# Swaps in a minibinder against FlgB

The target is the flagellar basal body rod protein FlgB from a Planctomycetota bacterium.

Target sequence: MDVSGNNGRLLVNLMSAAARRAEVIANNIANQNTPGFKRSTVEFEDLLARELRSGASGRDLLALAPEEQIDLVSPSNGEGNNVHMELETNAMNQNRLMYETYSAILKTRMELIRASIEESR

Starting binder: MSSSSSLSSEKEKKFLIALFSLILQIGKVNKEISKSKDGKKSKKAKEKFIKEKAKDMKKLMKKI

The two are predicted to dock like this:
């Protein structure tokens, strides 16, 4: 069984980025009451979309890494903390949907590869 | 200037375009589901979305 091939590896990269994003969101939530804390984000899918629109090859897309960034734009409270729990919870929910969708597609790809191998016997 | 594997690259590109269309739909679906206050209904809608999109992508992968 081989998850290799550009589309399989890209799905793995997308799942890895979503896993990292879940860690970052969890850290934001853990610091919702920490004075001066600034939330961080993980950008990946938008980077991939921009590269695809610019004509990047599959190899170039596989080389892209998620970008972790400190959010200095969101409004801060009176203690300089810009974590908003409702928004973090929504981001976590969206991130879980992303991860689960990528995982389901990868599983389907692996099943198709396995079936192709069995038909070649 | 492109490399040599043009046919495989074209099938790969079709998959990637479909994948990015799906990523955009995830954002929309998450917003629609998040408007619902019913947690059980939201979970069922998410599961239905995932199954439908996995099925759609399976059909695409069989063609390419």
């Amino acid at each position: 069984m081989d998850v290799s091939g550009n589309n399989g590896r890209l799905l793995v990269n997308l799942m890895s980025a979503a896993a990292r994003r879940a860690e970052v969101i969890a850290n934001n939530i853990a610091n919702q009451n920490t004075p001066g804390f600034k939330r961080s984000t993980v950008e990946f899918e938008d980077l991939l979309a921009r590269e695809l629109r610019s004509g990047a090859s599959g190899r170039d897309l596989l080389a892209l890494a998620p970008e972790e960034q400190i959010d200095l734009v969101s409004p801060s409270n009176g203690e300089g903390n810009n974590v908003h729990m409702e928004l973090e919870t929504n981001a976590m929910n969206q991130n879980r949907l992303m991860y689960e969708t990528y995982s389901a597609i990868l599983k389907t790809r692996m099943e198709l590869i396995r079936a192709s191998i069995e038909e070649s016997r | 200037m492109s490399s040599s594997s043009s046919l495989s690259s074209e099938k790969e590109k079709k998959f990637l375009i479909a994948l990015f269309s799906l990523i955009l739909q995830i954002g929309k679906v998450n917003k629609e589901i998040s408007k619902s206050k019913d947690g059980k209904k939201s979970k069922k809608a998410k599961e239905k979305f995932i199954k439908e999109k996995a099925k759609d992508m399976k059909k695409l992968m069989k063609k390419i």

All structures and effects on binding here come from computation, and none has been measured.

## F15V+K58R

With F15V+K58R, the binder is predicted to bind far more weakly, so the starting design remains the reference. Binder Phe15, on the first helix, lies against target Asn7, Leu11 and Ile105, while Lys58, on the second, meets target Thr108 and Leu112. The variant cannot be placed reliably. Valine may be too small to replace the ring, though either swap could be responsible.

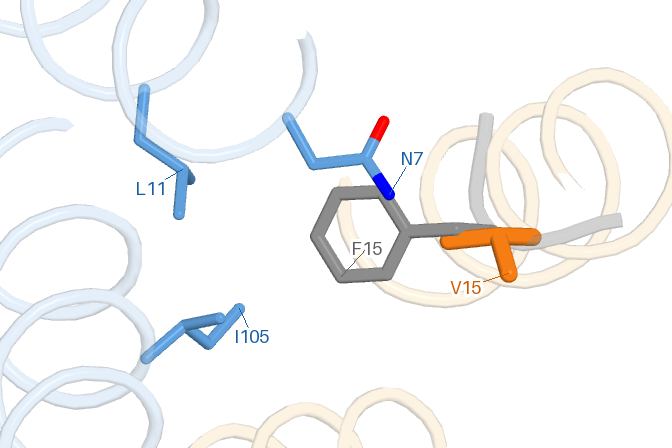
F15V laid onto the earlier pose, with the old side chain gray, the new one orange, and target Asn7, Leu11 and Ile105 blue. In every panel, a dashed line is a polar contact in that particular model; the text follows the consensus of the predictions, so the two can differ.

## F15E

F15E alone is predicted to bind far more weakly than the reference. No dependable complex emerges, but the old contacts suggest a reason: a carboxylate beside target Leu11 and Ile105 would give up its water without gaining a partner in either side chain.

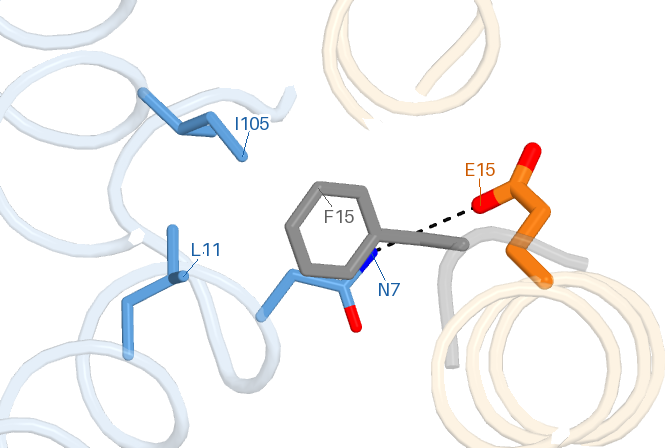
F15E beside target Asn7, Leu11 and Ile105.

## F15Y+S34K

The F15Y+S34K variant is expected to bind much more weakly, and its position on the target is uncertain. Tyrosine keeps the ring but brings a hydroxyl toward largely nonpolar neighbours. Lysine replaces binder Ser34, which hydrogen-bonds to target Asn90, so there are two possible costs that we cannot separate.

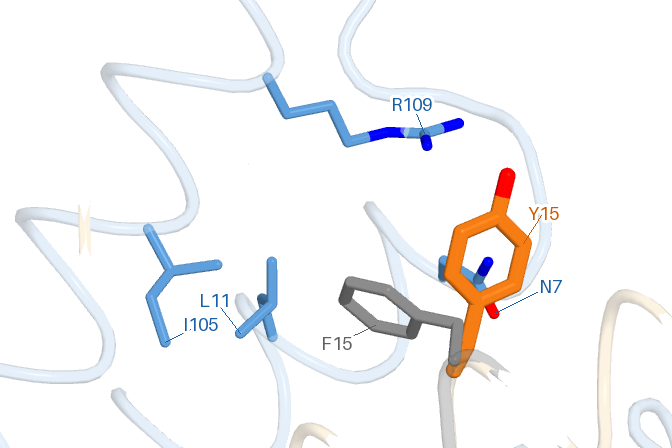
F15Y laid onto the earlier pose, with target Asn7, Leu11, Ile105 and Arg109.

## M61Y+K62I

Combining M61Y and K62I gives a binder predicted to bind far more weakly. In the reference, binder Met61 rests on target Thr108, Arg109 and Leu112, and binder Lys62 shares that leucine. The variant has no trustworthy placement. A rigid ring and a branched chain may follow this surface less well than the flexible originals.

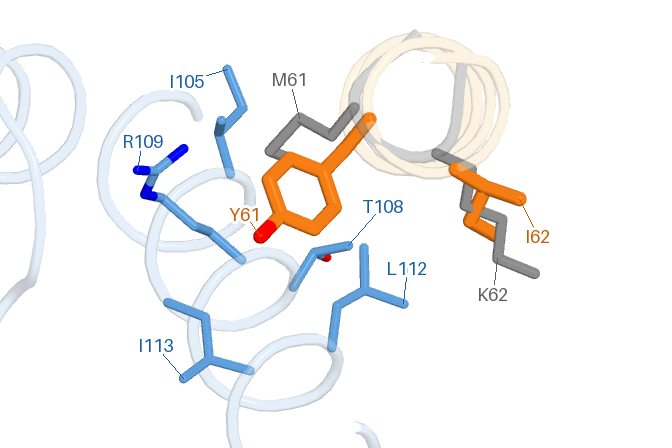
M61Y+K62I with target Ile105, Thr108, Arg109, Leu112 and Ile113.

## L16Y+K58F

L16Y+K58F is predicted to bind more weakly. Binder Tyr16 keeps the leucine's contacts with target Leu10 and Leu52 and also reaches Gly58 and Leu61. Binder Phe58 meets target Thr108 and Leu112, as the lysine does. Meanwhile, binder Phe15 loses target Ile105, so the added bulk may win local contacts at the expense of the fit elsewhere.

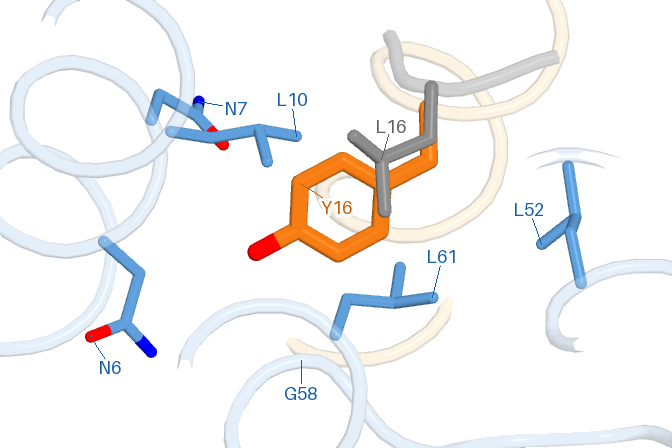
L16Y among target Asn6, Asn7, Leu10, Leu52, Gly58 and Leu61.

## M57Q

After the single swap M57Q, the design is expected to bind far more weakly. Binder Met57 leans on target Ile105, whereas the glutamine variant yields no reliable arrangement. The two side chains have similar reach, which points to the amide's polarity as the likely problem.

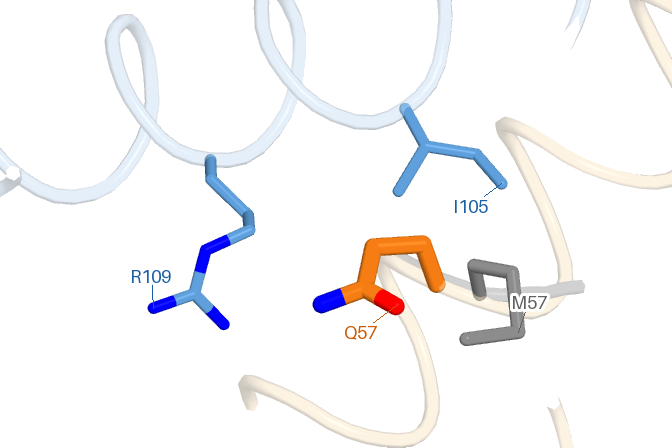
M57Q near target Ile105 and Arg109.

## F49Y

F49Y is predicted to bind much more weakly. Binder Phe49 only grazes target Leu97 and Thr101, yet one added hydroxyl leaves the complex poorly defined. Such light contacts do not explain so large an effect.

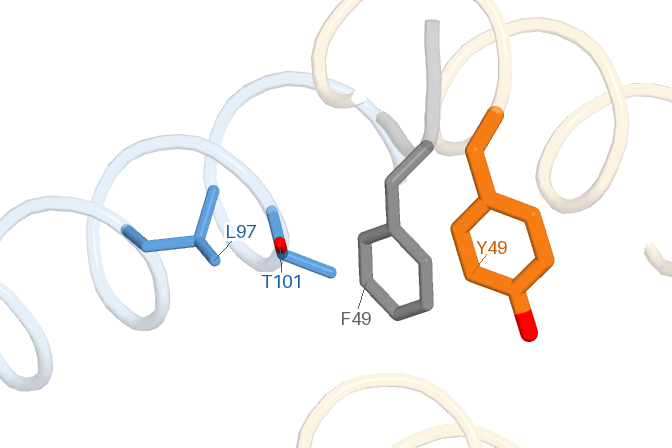
F49Y near target Leu97 and Thr101.

## K46A+K58L

The binder carrying K46A+K58L is predicted to bind far more weakly, with no convincing docking. Binder Lys46 lies along target Leu97, and binder Lys58 along target Thr108 and Leu112. Lysine's long hydrocarbon stem can serve as a packing surface, and the shorter replacements may not reproduce it, but the pair does not tell us which loss matters.

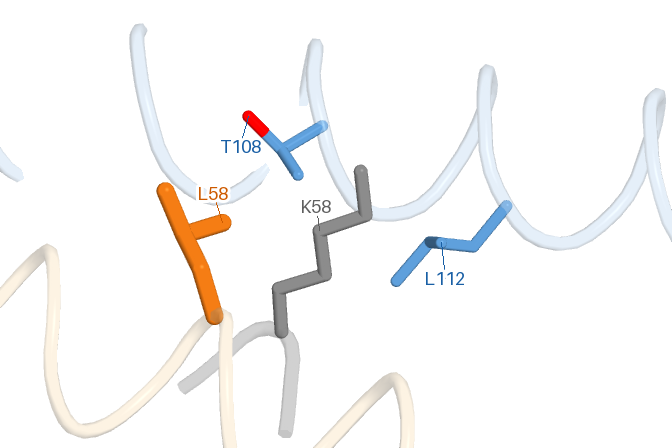
K58L beside target Thr108 and Leu112.

## L19M

With L19M, the design is modelled to bind far more weakly. Binder Leu19 sits against target Leu14, and the variant's contacts cannot be read with confidence. Methionine is also hydrophobic, so this site probably depends on leucine's branched shape.

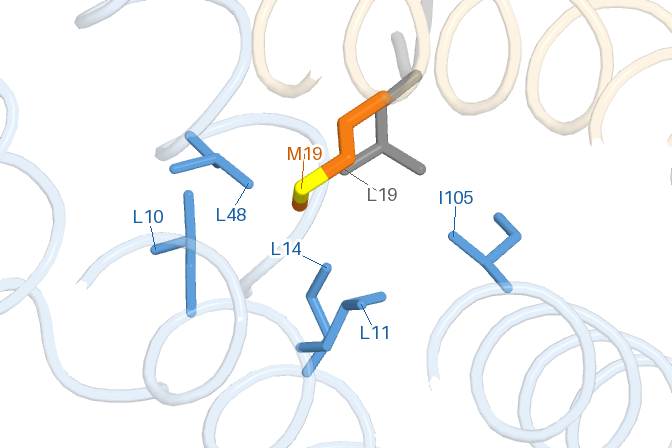
L19M among target Leu10, Leu11, Leu14, Leu48 and Ile105.

## K13R

K13R is predicted to bind more tightly and becomes the reference. Binder Lys13 has no consistent partner on the target, while Arg13 just brushes target Leu52. The swap keeps the positive charge and offers a broader, flatter tip, although that faint contact hardly accounts for the gain.

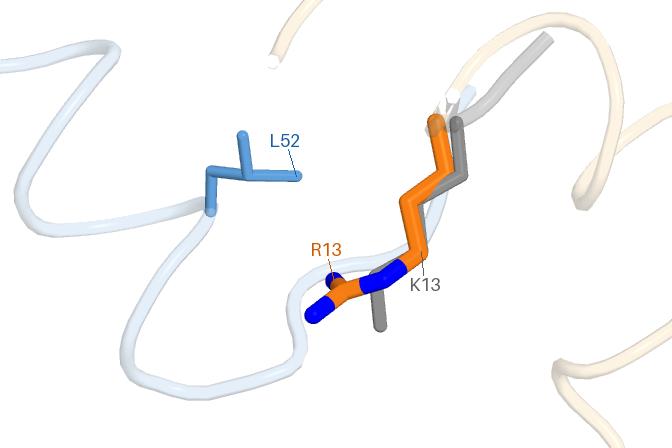
K13R beside target Leu52.

## I23F

Added to the K13R reference, I23F is predicted to bind far more weakly. Binder Ile23 contacts target Glu45 and Tyr102. Phenylalanine instead meets target Leu97, Met98, Thr101 and Tyr102, with a backbone hydrogen bond to target Gln94, and the whole binder sits differently. The ring may not fit the original arrangement, so its extra neighbours need not mean a better interface.

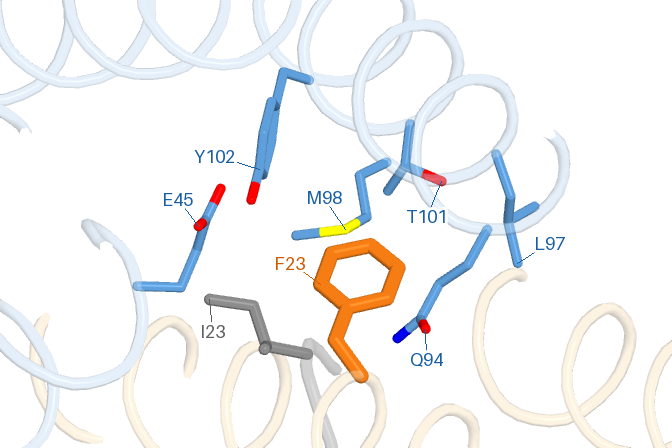
I23F with target Glu45, Gln94, Leu97, Met98, Thr101 and Tyr102.

## F15H+L22M

The F15H+L22M variant is expected to bind much more weakly and cannot be positioned with any certainty. Histidine offers a smaller, more polar ring to target Asn7, Leu11 and Ile105, while methionine replaces the branched binder Leu22 against target Thr101. The result fits a preference for Phe15 without isolating it.

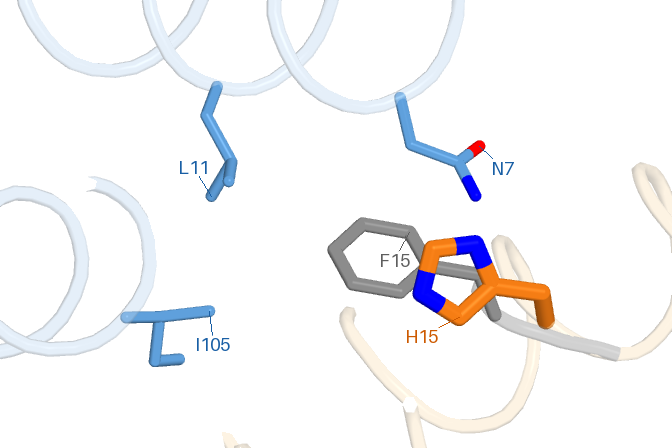
F15H laid onto the earlier pose, with target Asn7, Leu11 and Ile105.

## F15D

On its own, F15D is predicted to bind far more weakly, again without a dependable complex. Like glutamate, aspartate removes the ring and brings charge toward target Leu11 and Ile105. Every variant tried here is consistent with a need for a large, nonpolar side chain.

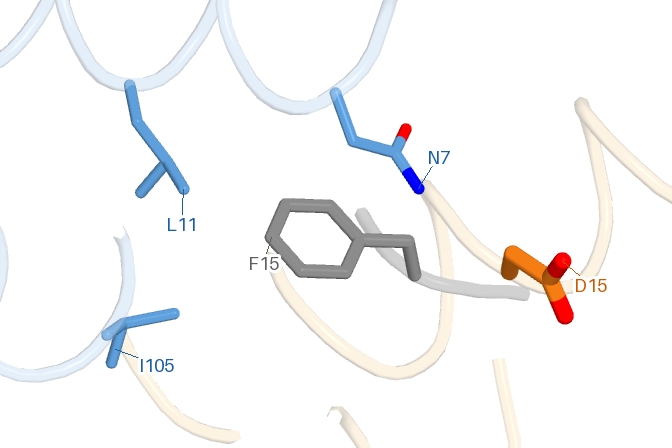
F15D beside target Asn7, Leu11 and Ile105.

## L16M+A54H

Together, L16M and A54H give a design predicted to bind far more weakly. Binder Leu16 nestles against target Leu10 and Leu52, and binder Ala54 lightly meets target Ala104 and Thr108. The variant's geometry is unresolved. Histidine may crowd the target helix, methionine may fit less snugly, or both.

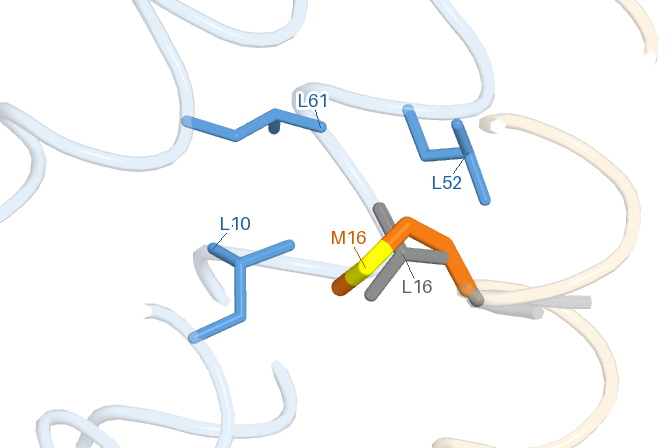
L16M laid onto the earlier pose, with target Leu10, Leu52 and Leu61.

## I50H

I50H is expected to bind much more weakly. Binder Ile50 presses against target Leu97 and Glu100. Histidine could in principle pair with the glutamate, but no credible complex appears, suggesting that nonpolar packing is what counts here.

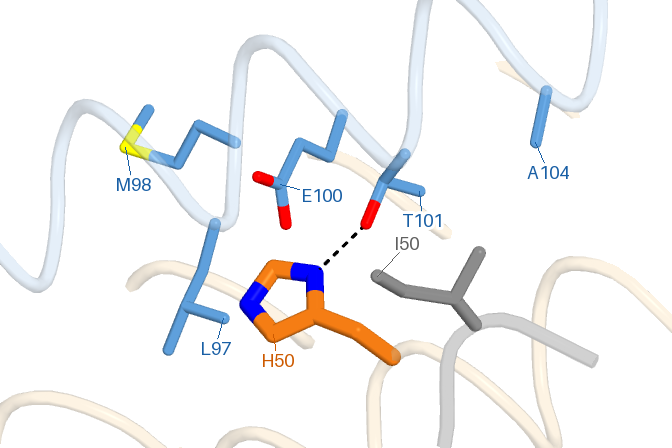
I50H among target Leu97, Met98, Glu100, Thr101 and Ala104.

## M1N+G27K

With M1N+G27K, the binder is predicted to bind far more tightly, and both swaps join K13R in the reference. Binder Gly27 only skims target Gln94, whereas Lys27 forms a salt bridge with target Asp46. Binder residue 1 has no lasting target contact before or after. The charge pair is a plausible explanation, but neither swap is tested alone.

Nearby packing also rearranges. Binder Leu16 trades target Leu10 for Leu61, binder Leu19 trades target Tyr102 for Leu10, and binder Leu22 gains target Ile105 as binder Phe15 loses it.

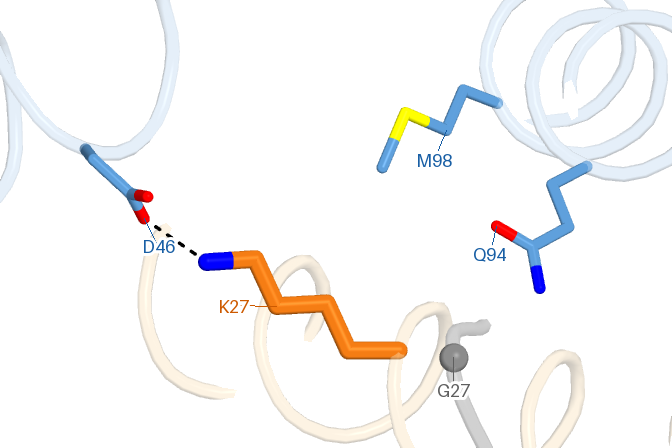
G27K with target Asp46, Gln94 and Met98.

## K43R

Against this new reference, K43R is predicted to bind far more weakly. Binder Lys43 has no regular target partner, while arginine brushes target Asn90 and Asn93, and the binder shifts. Its Glu12 exchanges a hydrogen bond to target Asn6 for hydrogen bonding to Asn7 and a salt bridge with Arg109. Its Leu22 loses target Thr101 and Ile105. The new polar contacts apparently do not repay the lost packing.

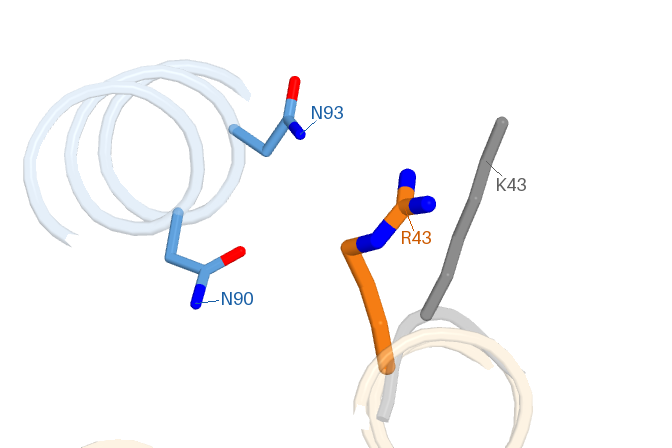
K43R near target Asn90 and Asn93, with the old binder laid onto the new pose.

## S34A+K46A

S34A+K46A is predicted to bind about as tightly as the reference and is not carried forward. Binder Ser34 by now only grazes target Asn90 and Gln94, and alanine retains the light touch on Gln94. Shortening binder Lys46 loosens its contact with target Leu97. Neither side chain seems essential here, which casts suspicion on K58L in the earlier K46A pair, though the background differs.

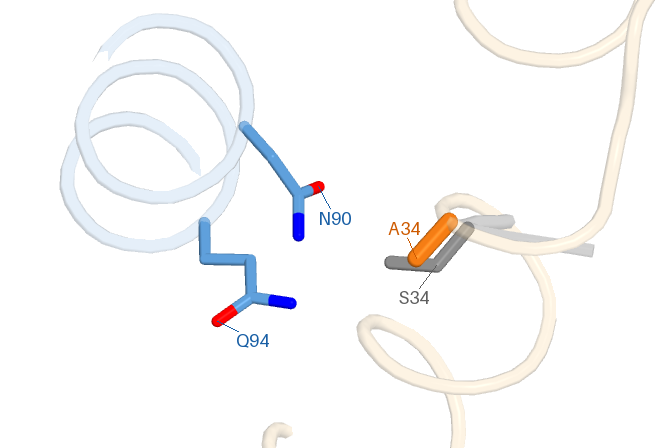
S34A near target Asn90 and Gln94.

## V29A+S34N

The V29A+S34N variant is expected to bind more weakly, so the reference stands. Binder Val29 rests on target Leu97, which alanine scarcely reaches, and binder Asn34 makes only glancing contact with target Asn90 and Asn93.

On the binder's second helix, Lys46 gains a salt bridge with target Glu100, and Phe49 and Ala54 settle onto target Leu97 and Ala104, respectively. On its first, Phe20 loses target Leu48 and Leu52, and Leu22 loses target Ile105. Those losses may outweigh the gains.

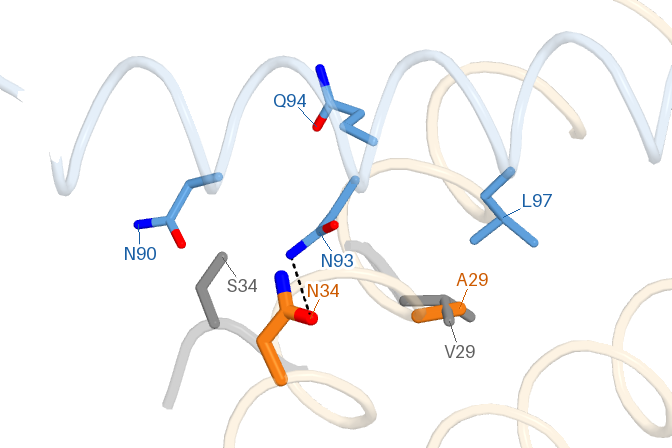
V29A+S34N with target Asn90, Asn93, Gln94 and Leu97.

## M1N+K13R+G27K

The best design overall carries M1N+K13R+G27K and is predicted to bind far more tightly than the start, with a confidently modelled interface.

Final binder: NSSSSSLSSEKERKFLIALFSLILQIKKVNKEISKSKDGKKSKKAKEKFIKEKAKDMKKLMKKI

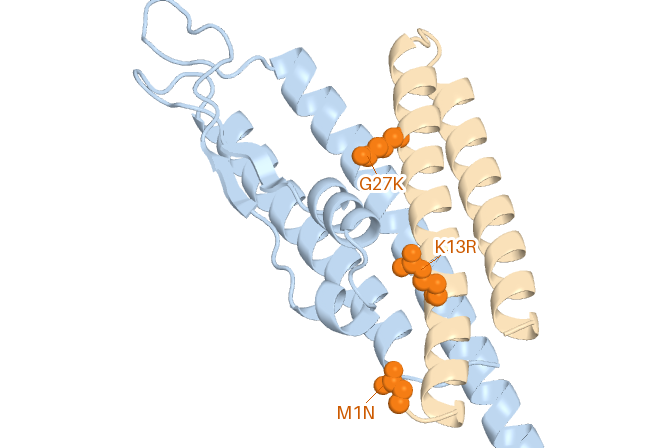
The whole final complex, with the target pale blue, the binder pale orange and the side chains changed by M1N+K13R+G27K as orange spheres.

## What FlgB wants from a binder

The predictions favor a closely fitted hydrophobic face on the binder's first helix. Phe15 supplies a nonpolar ring against target Asn7 and Leu11, Leu19 a branched chain against target Leu10 and Leu14, and Ile23 a compact one beside target Glu45. Binder Leu16 and Phe20 cover target Leu48, Ala49, Leu52 and Leu61, while binder Leu22, Ile26 and Val29 follow the target helix from Leu97 to Ile105.

On the binder's second helix, they favor nonpolar Ile50 and Met57 against target Leu97 and Ile105. Long, flexible side chains at binder positions 58, 61 and 62 seem to suit the surface around target Leu112, although that evidence comes only from paired swaps.

Around this core, the favored design has Lys27 paired with target Asp46, Glu12 and Asn30 hydrogen-bonded to target Asn6 and the Gln94 backbone, and arginine at binder position 13.

The predictions argue against acidic residues at binder position 15, added polarity at 49, 50 or 57, and phenylalanine at 23. Even conservative swaps such as L19M and K43R can be costly, and a new salt bridge is a poor trade when the first helix loses hydrophobic packing without replacing it.